The target is a YCII-related domain-containing protein from Pleosporales, possibly a single domain of it: MATGSAPLQEWLVIIPDHVGALNKRLAARPKHLEGLKKDREDLWLWGGAMLEEPIEPGSTDPPKMKGSAMLIGAKTKEEVIERVKKDVYVDEGVWDLEKIQIIPFKSALRKAL

The starting binder is a nanobody, numbered sequentially along its chain: QVQLQESGGGLVQAGGSLRLSCAASGSLVGILRMGWYRQAPGKQRELVAVIIVRKINYADSVKGRFTISRDNAKNTVYLQMDSLRPEDTAVYYCNARLIGAPGVQYWGQGTQVTVSS

Structure prediction before any mutation:
Amino acid sequence: MATGSAPLQEWLVIIPDHVGALNKRLAARPKHLEGLKKDREDLWLWGGAMLEEPIEPGSTDPPKMKGSAMLIGAKTKEEVIERVKKDVYVDEGVWDLEKIQIIPFKSALRKAL
Amino acid sequence: QVQLQESGGGLVQAGGSLRLSCAASGSLVGILRMGWYRQAPGKQRELVAVIIVRKINYADSVKGRFTISRDNAKNTVYLQMDSLRPEDTAVYYCNARLIGAPGVQYWGQGTQVTVSS
Repeated sequence: MATGSAPLQEWLVIIPDHVGALNKRLAARPKHLEGLKKDREDLWLWGGAMLEEPIEPGSTDPPKMKGSAMLIGAKTKEEVIERVKKDVYVDEGVWDLEKIQIIPFKSALRKAL
Repeated sequence: QVQLQESGGGLVQAGGSLRLSCAASGSLVGILRMGWYRQAPGKQRELVAVIIVRKINYADSVKGRFTISRDNAKNTVYLQMDSLRPEDTAVYYCNARLIGAPGVQYWGQGTQVTVSS
């Protein structure tokens, strides 16, 4: 019996936060990260916070986050939409999904800083 | 690209009930928000009730009397209107906003609700 699955596609996803959402983001972040750990391993290929400004060397202040950018492995754009819609950041008023960008992507280089 | 079709309007006596339906077609997975607005003659269109992903909001004037709900299998949003009053008389419009389309709204044609004394 032949078996197979549709290949995953990479999706570049950029989600600005709602204006003034930083405190809501900070409060919801532990639940957000917990939710990411429960997703399948090939869903969140990388991710992070978009910042208002670069982090100053030596600073211990929390960064001024303004959104999220991530690379998502999914078969379709619809799967990406379904996952981002159910994130705690949506329930808590952090992510502004009206402004989301979801772009098919082809990675060429990935390196840690 | 979403099309919205309302139904269920009509004439009803004060204290009565109506149920409005709004069926959505087109690019349905992208619907971020669906809801109901109303416009009485000579007044501005006002929000009545909305479902935003998993949250529901009501205008203060209808809380406890109106209930919004959604049937995901039919991609239909309902507005159950109970304890109707003459001031609820208006054209009721279904509205949707889509993910990734800031400022873009989709409207139905409207359905008339008339509440008589």

All structures and outcomes here are computed predictions, and none has been checked by experiment.

The first variant of the binder is G100P, and the predicted verdict is a severely impaired binder. G100, in CDR3, makes backbone hydrogen bonds with target L97 and E98. Proline gives these up to rest against target I100, the pose shifts, and binder V29 and I31 lose their backbone bonds to target K85. Proline has no amide hydrogen and little freedom to turn, which probably spoils the pairing. The starting design remains our reference, the best so far.

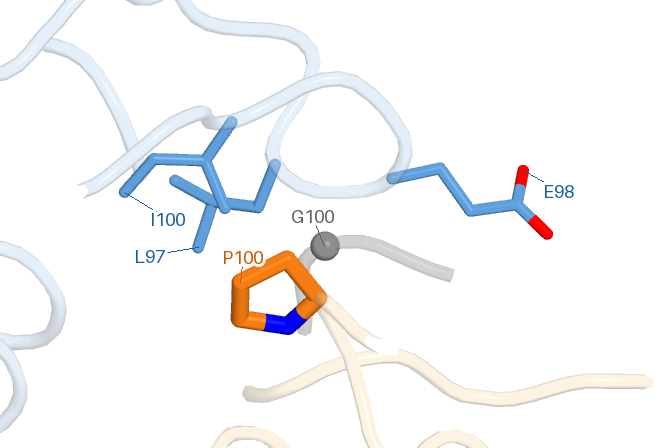
G100P beside target L97, E98 and I100, with the old side chain gray, the new one orange and target residues blue. Throughout, dashed lines are the polar contacts of just the one model drawn; only those that persist from model to model count as bonds in the text.

For variant L32F/V53Y/A101Q, predicted affinity falls below the reference. In CDR1, F32 lies against target L97 and E98 as leucine did, and Q101 keeps the backbone bond to target E98. In CDR2, Y53 trades target K85 and V90 for K86 and D91, while its neighbors R54 and K55 lose contacts there. The loop may accommodate the ring poorly, but no substitution can be blamed alone.

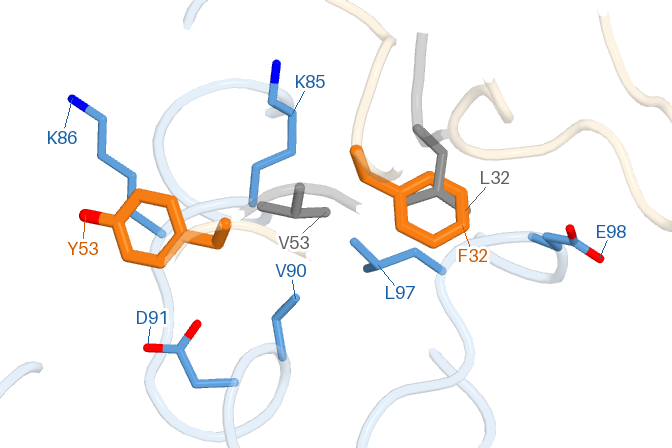
V53Y and L32F with target K85, K86, V90, D91, L97 and E98.

In the L98F/G100D/G103T variant, modelled recognition of the target is far poorer, and no reliable pose emerges. Binder L98 and G103 only graze target E98 in the reference, whereas G100 bonds to its backbone. An aspartate there could repel the glutamate, although these CDR3 changes cannot be separated.

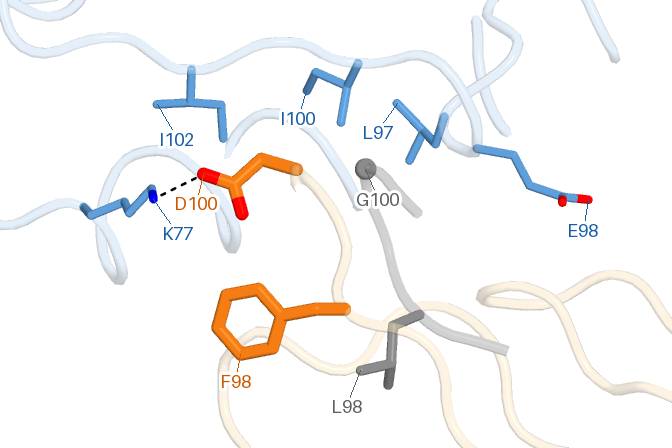
G100D and L98F near target L97, E98 and I100.

Once L32F/I52L/V53Y is introduced, the predicted interaction strengthens, and this becomes the reference. F32 now reaches target K85 as well as L97 and E98, L52 brushes target V90 and D91, and Y53 leans on target K86. The backbones of binder residues 53 to 55 all hydrogen-bond to target D91, replacing earlier contacts that include the R54 salt bridge, and G103 gains a bond to target E98. Since F32 and Y53 also appeared in a losing variant, L52 may be what helps CDR2 cradle the aspartate.

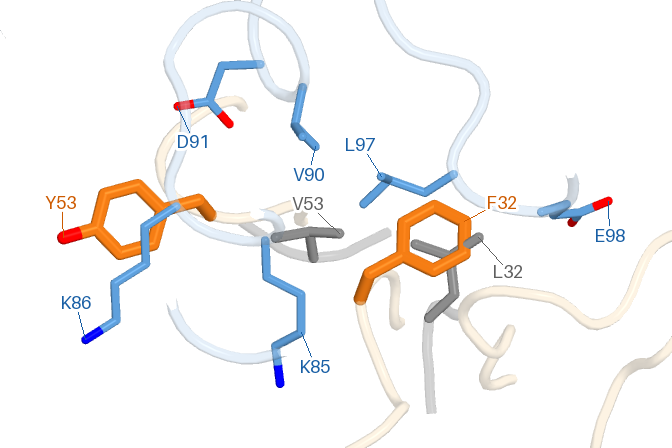
L32F and V53Y among target K85, K86, V90, D91, L97 and E98.

For Y53V/I99V/A101R, the computed verdict is an impaired binder. V53 touches target K85 instead of K86 and loses the backbone bond to target D91, which again pairs with the charge of binder R54. V99 and R101 keep the existing CDR3 contacts, so suspicion falls on CDR2.

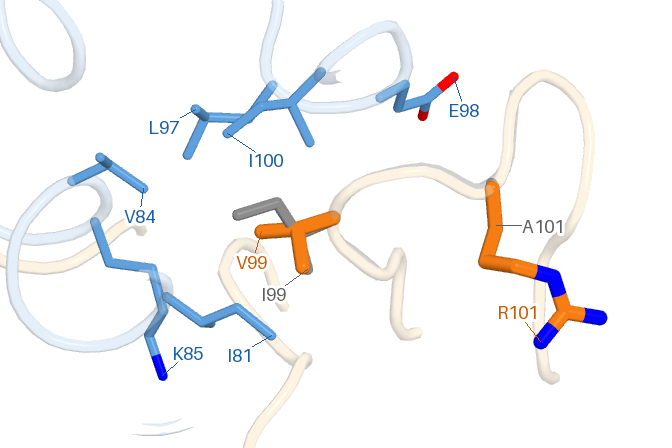
I99V and A101R with target I81, K85, L97, E98 and I100.

Variant F32L/A101P/P102D has a predicted affinity far below the reference, with no dependable pose. Proline at 101 could disrupt the backbone bond to target E98, while D102 puts an acid where P102 sat against target E98 and K99. The F32 ring goes too, so several causes are plausible.

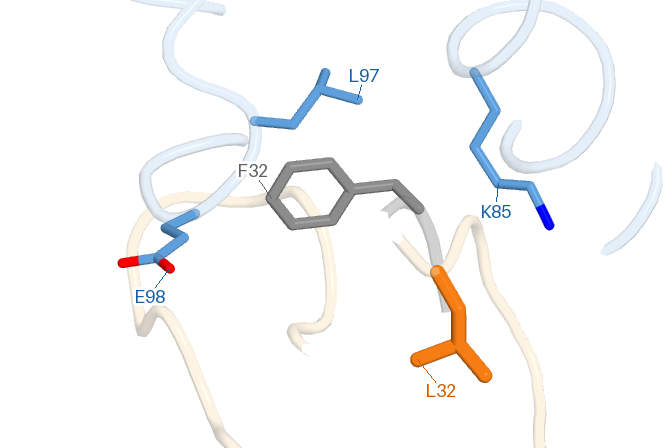
F32L, laid onto the reference pose, beside target K85, L97 and E98.

In the F32L/L52W/Y53K variant, recognition is predicted to be much poorer, and the binder cannot be placed with confidence. The rings at 32 and 53 are removed, tryptophan may crowd CDR2, and the new lysine would sit near target K86. Any of these could contribute.

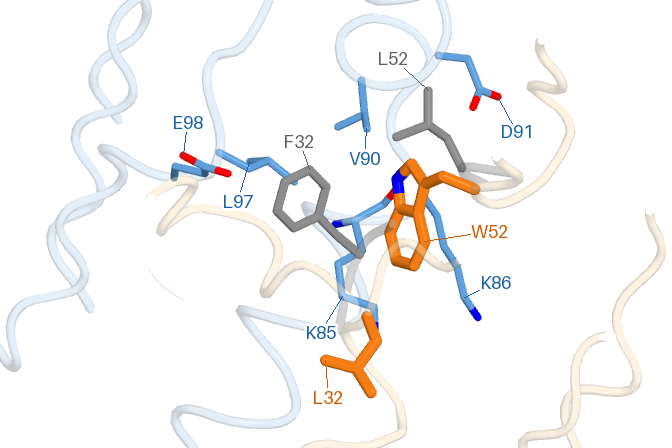
F32L and L52W, laid onto the reference pose, near target K85, V90, D91 and L97.

Once Y53D is introduced, the modelled interaction weakens sharply. D53 still touches target K86 but brings a negative charge close to target D91. Repulsion and loss of the ring probably both cost something, and a restored salt bridge from binder R54 does not compensate.

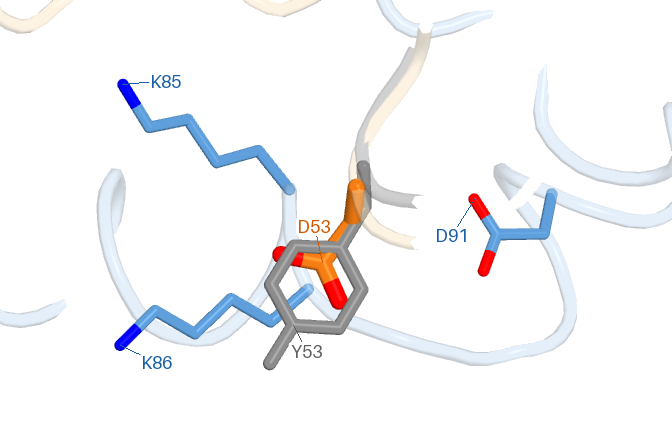
Y53D beside target K85, K86 and D91.

For Y53V alone, the predicted verdict is a severely impaired binder. Valine keeps both the packing against target K86 and the backbone bond to target D91, and L52 even settles onto target V90. The contacts do not explain the loss, though tyrosine's broader face may cover the lysine better.

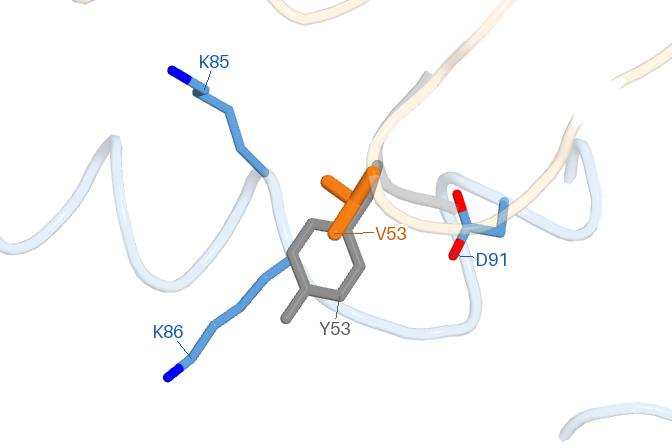
Y53V beside target K85, K86 and D91.

With variant L52F, computed affinity drops far below the reference. F52 makes no lasting target contact, yet binder Y53 and R54 lose their backbone bonds to target D91, and F32 leaves target K85. The R54 salt bridge returns. This suggests that position 52 acts indirectly, by shaping the loop.

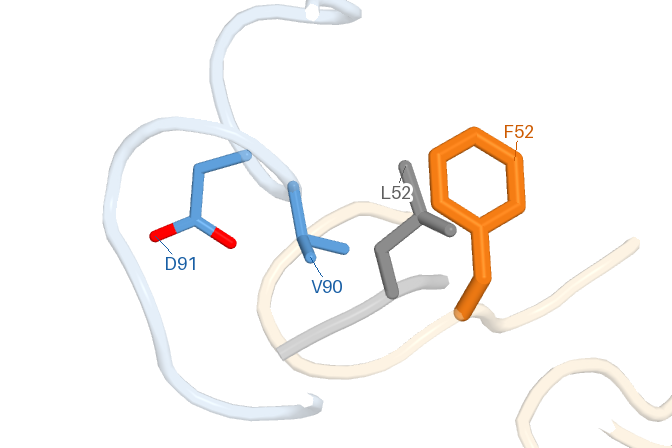
L52F near target V90 and D91.

In the F32D variant, predicted recognition is far poorer, with no convincing pose. F32 covers target L97 and lies along target K85 and E98, whose long side chains offer hydrocarbon surface despite their charged tips. Aspartate probably cannot fill that space and may repel the glutamate.

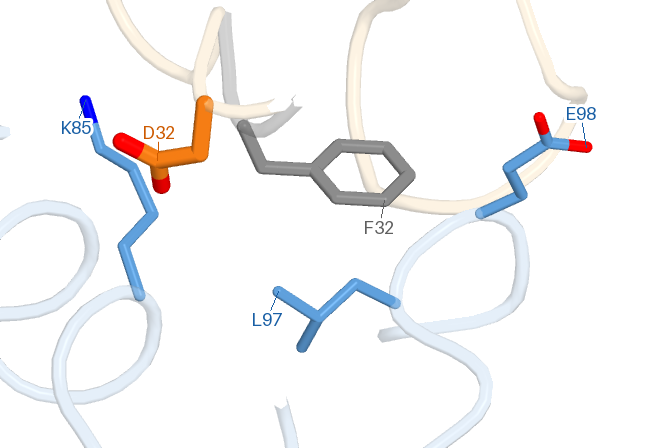
F32D, laid onto the reference pose, with target K85, L97 and E98.

Once L28P/L52I/I99V is introduced, the predicted interaction weakens greatly and the pose becomes uncertain. In the reference, L28 just brushes target K85, L52 is barely in contact, and I99 sits against target I81, L97 and I100. Proline might distort CDR1, or isoleucine might undo the CDR2 arrangement, but neither is isolated here.

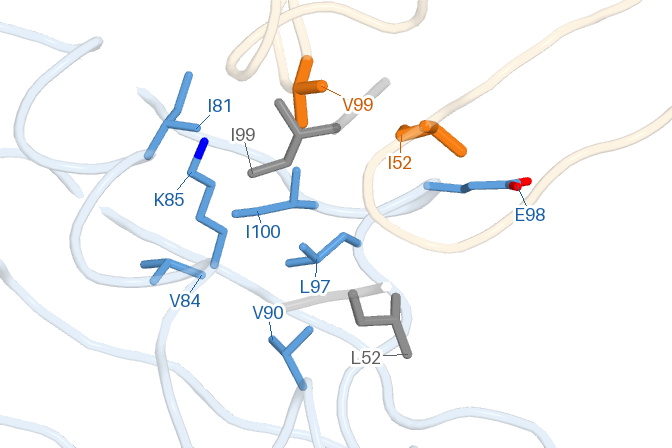
I99V and L52I with target I81, V90, L97 and I100.

For A101Q alone, the computed verdict is an improved binder, which becomes the reference. Position 101 makes the same backbone bond to target E98 as before, so the contacts leave the gain unexplained. It does suggest that L32F/V53Y/A101Q suffered from lacking L52 more than from carrying glutamine.

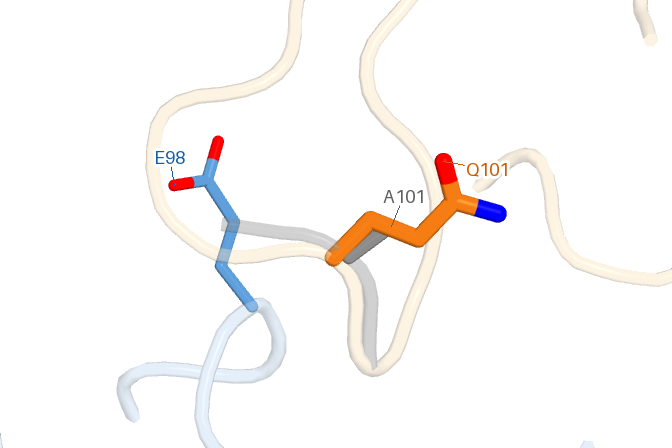
A101Q beside target E98.

Variant F32W has lower predicted affinity than the reference. Tryptophan keeps the contacts with target K85, L97 and E98 and adds target V90. More contact is not necessarily a better fit, and the larger ring may be awkward to accommodate.

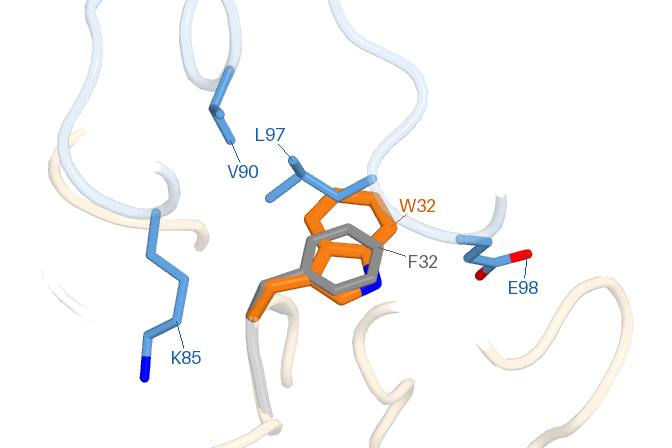
F32W among target K85, V90, L97 and E98.

In the P102Q variant, modelled recognition is essentially intact. Glutamine lies against target E98 and K99 as proline did and adds a backbone bond to that glutamate, while binder G100 loses its own. The exchange appears about even, and the reference keeps P102.

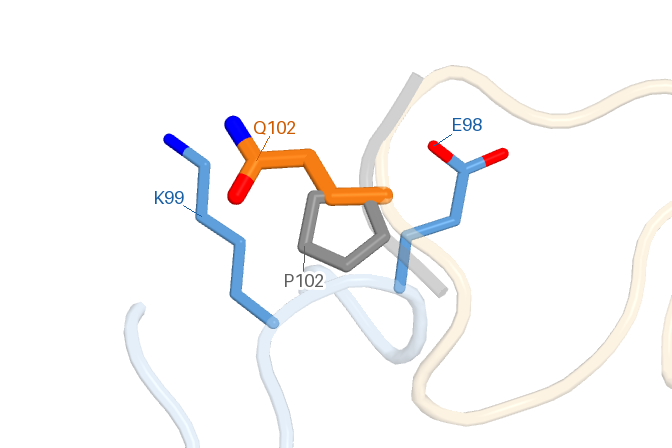
P102Q beside target E98 and K99.

Once V29E/I31L/Y53H is introduced, the computed interaction weakens sharply and the binder shifts. Its positions 29 and 31 lose their backbone bonds to target K85, H53 moves over to target K85 and L97, and F32 leaves target L97 and E98. New contacts, including a salt bridge from binder R33 to target E98, do not make up the difference. Which substitution drives the shift is unclear.

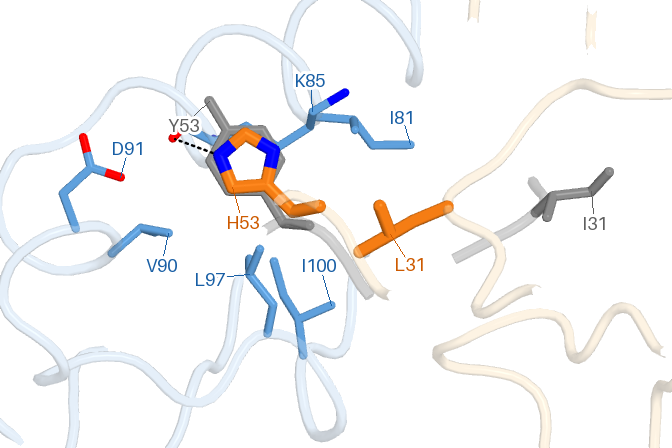
Y53H and I31L, with the old binder laid onto the new pose, near target I81, K85, D91 and L97.

For I99V alone, the predicted verdict is an improved binder, and it is carried forward as the reference. Valine stays against target I81 and L97 but no longer reaches target I100. Losing a contact does not explain a gain, though a smaller side chain may let CDR3 seat more easily. The earlier variants containing V99 probably suffered from their other substitutions.

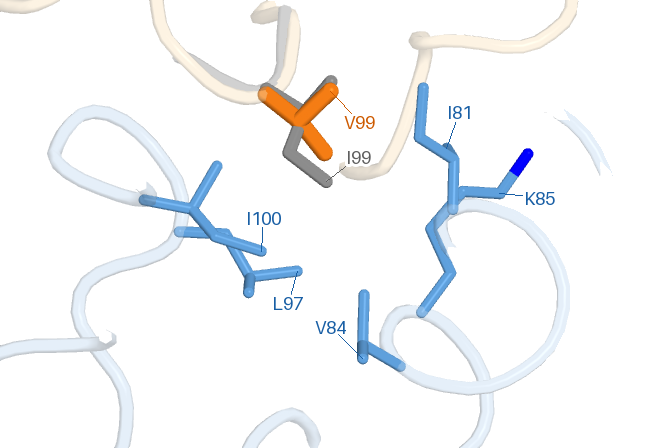
I99V among target I81, V84, K85, L97 and I100.

With variant V99D, expected affinity falls far below the reference, and no trustworthy pose is found. A carboxylate against target I81 and L97 would have to shed water for a hydrophobic surface, which is probably too costly.

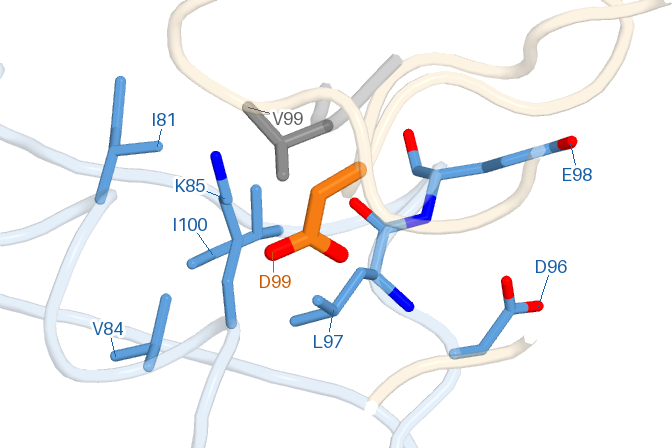
V99D, laid onto the reference pose, near target I81, V84, L97 and I100.

In the G100K variant, predicted recognition is far poorer. Lysine keeps the backbone bond to target L97 but loses that to target E98, and new salt bridges from binder R54 and K55 to target D91 and E92 do not rescue it. Every replacement tried here accompanies a large loss, suggesting that the loop needs glycine's small size or backbone freedom.

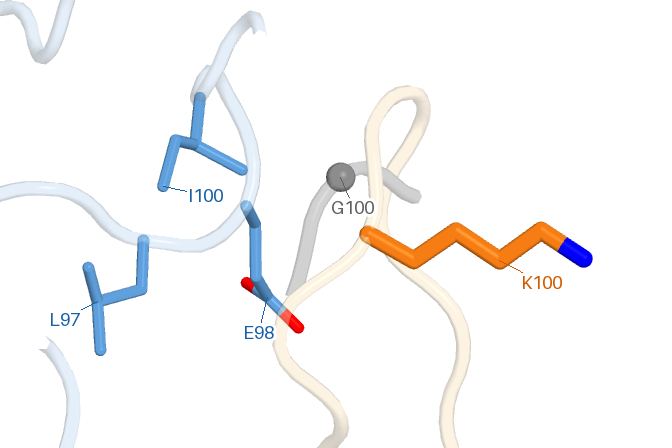
G100K beside target L97, E98 and I100.

The best design overall is L32F/I52L/V53Y/I99V/A101Q, which has a confidently modelled interface and is predicted to bind far better than the start: QVQLQESGGGLVQAGGSLRLSCAASGSLVGIFRMGWYRQAPGKQRELVAVILYRKINYADSVKGRFTISRDNAKNTVYLQMDSLRPEDTAVYYCNARLVGQPGVQYWGQGTQVTVSS

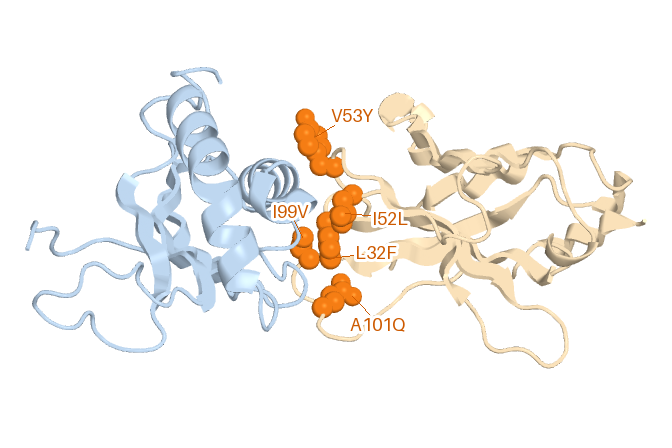
The whole final complex, with the target pale blue, the binder pale orange and side chains that differ from the start as orange spheres.

The predictions favor a binder that grips this target largely through its own backbone. V29 and I31 in CDR1 bond to target K85, residues 53 to 55 in CDR2 surround target D91, and G100, Q101 and G103 in CDR3 engage the target loop at L97 and E98. Binder R97 adds a salt bridge to target E98, and P102 rests on target E98 and K99.

Around those bonds, the favored side chains are closely sized: phenylalanine at 32 over target K85, L97 and E98, tyrosine at 53 against target K86, and valine at 99 on target I81 and L97. Leucine is preferred at 52, apparently to shape CDR2, along with glycine at 100 and glutamine at 101, while 102 accepts proline or glutamine. The predictions argue against aspartate at 32, 53 or 99, against extra bulk at 32 or 52, against replacing Y53 or G100, and against trading backbone hydrogen bonds for additional salt bridges.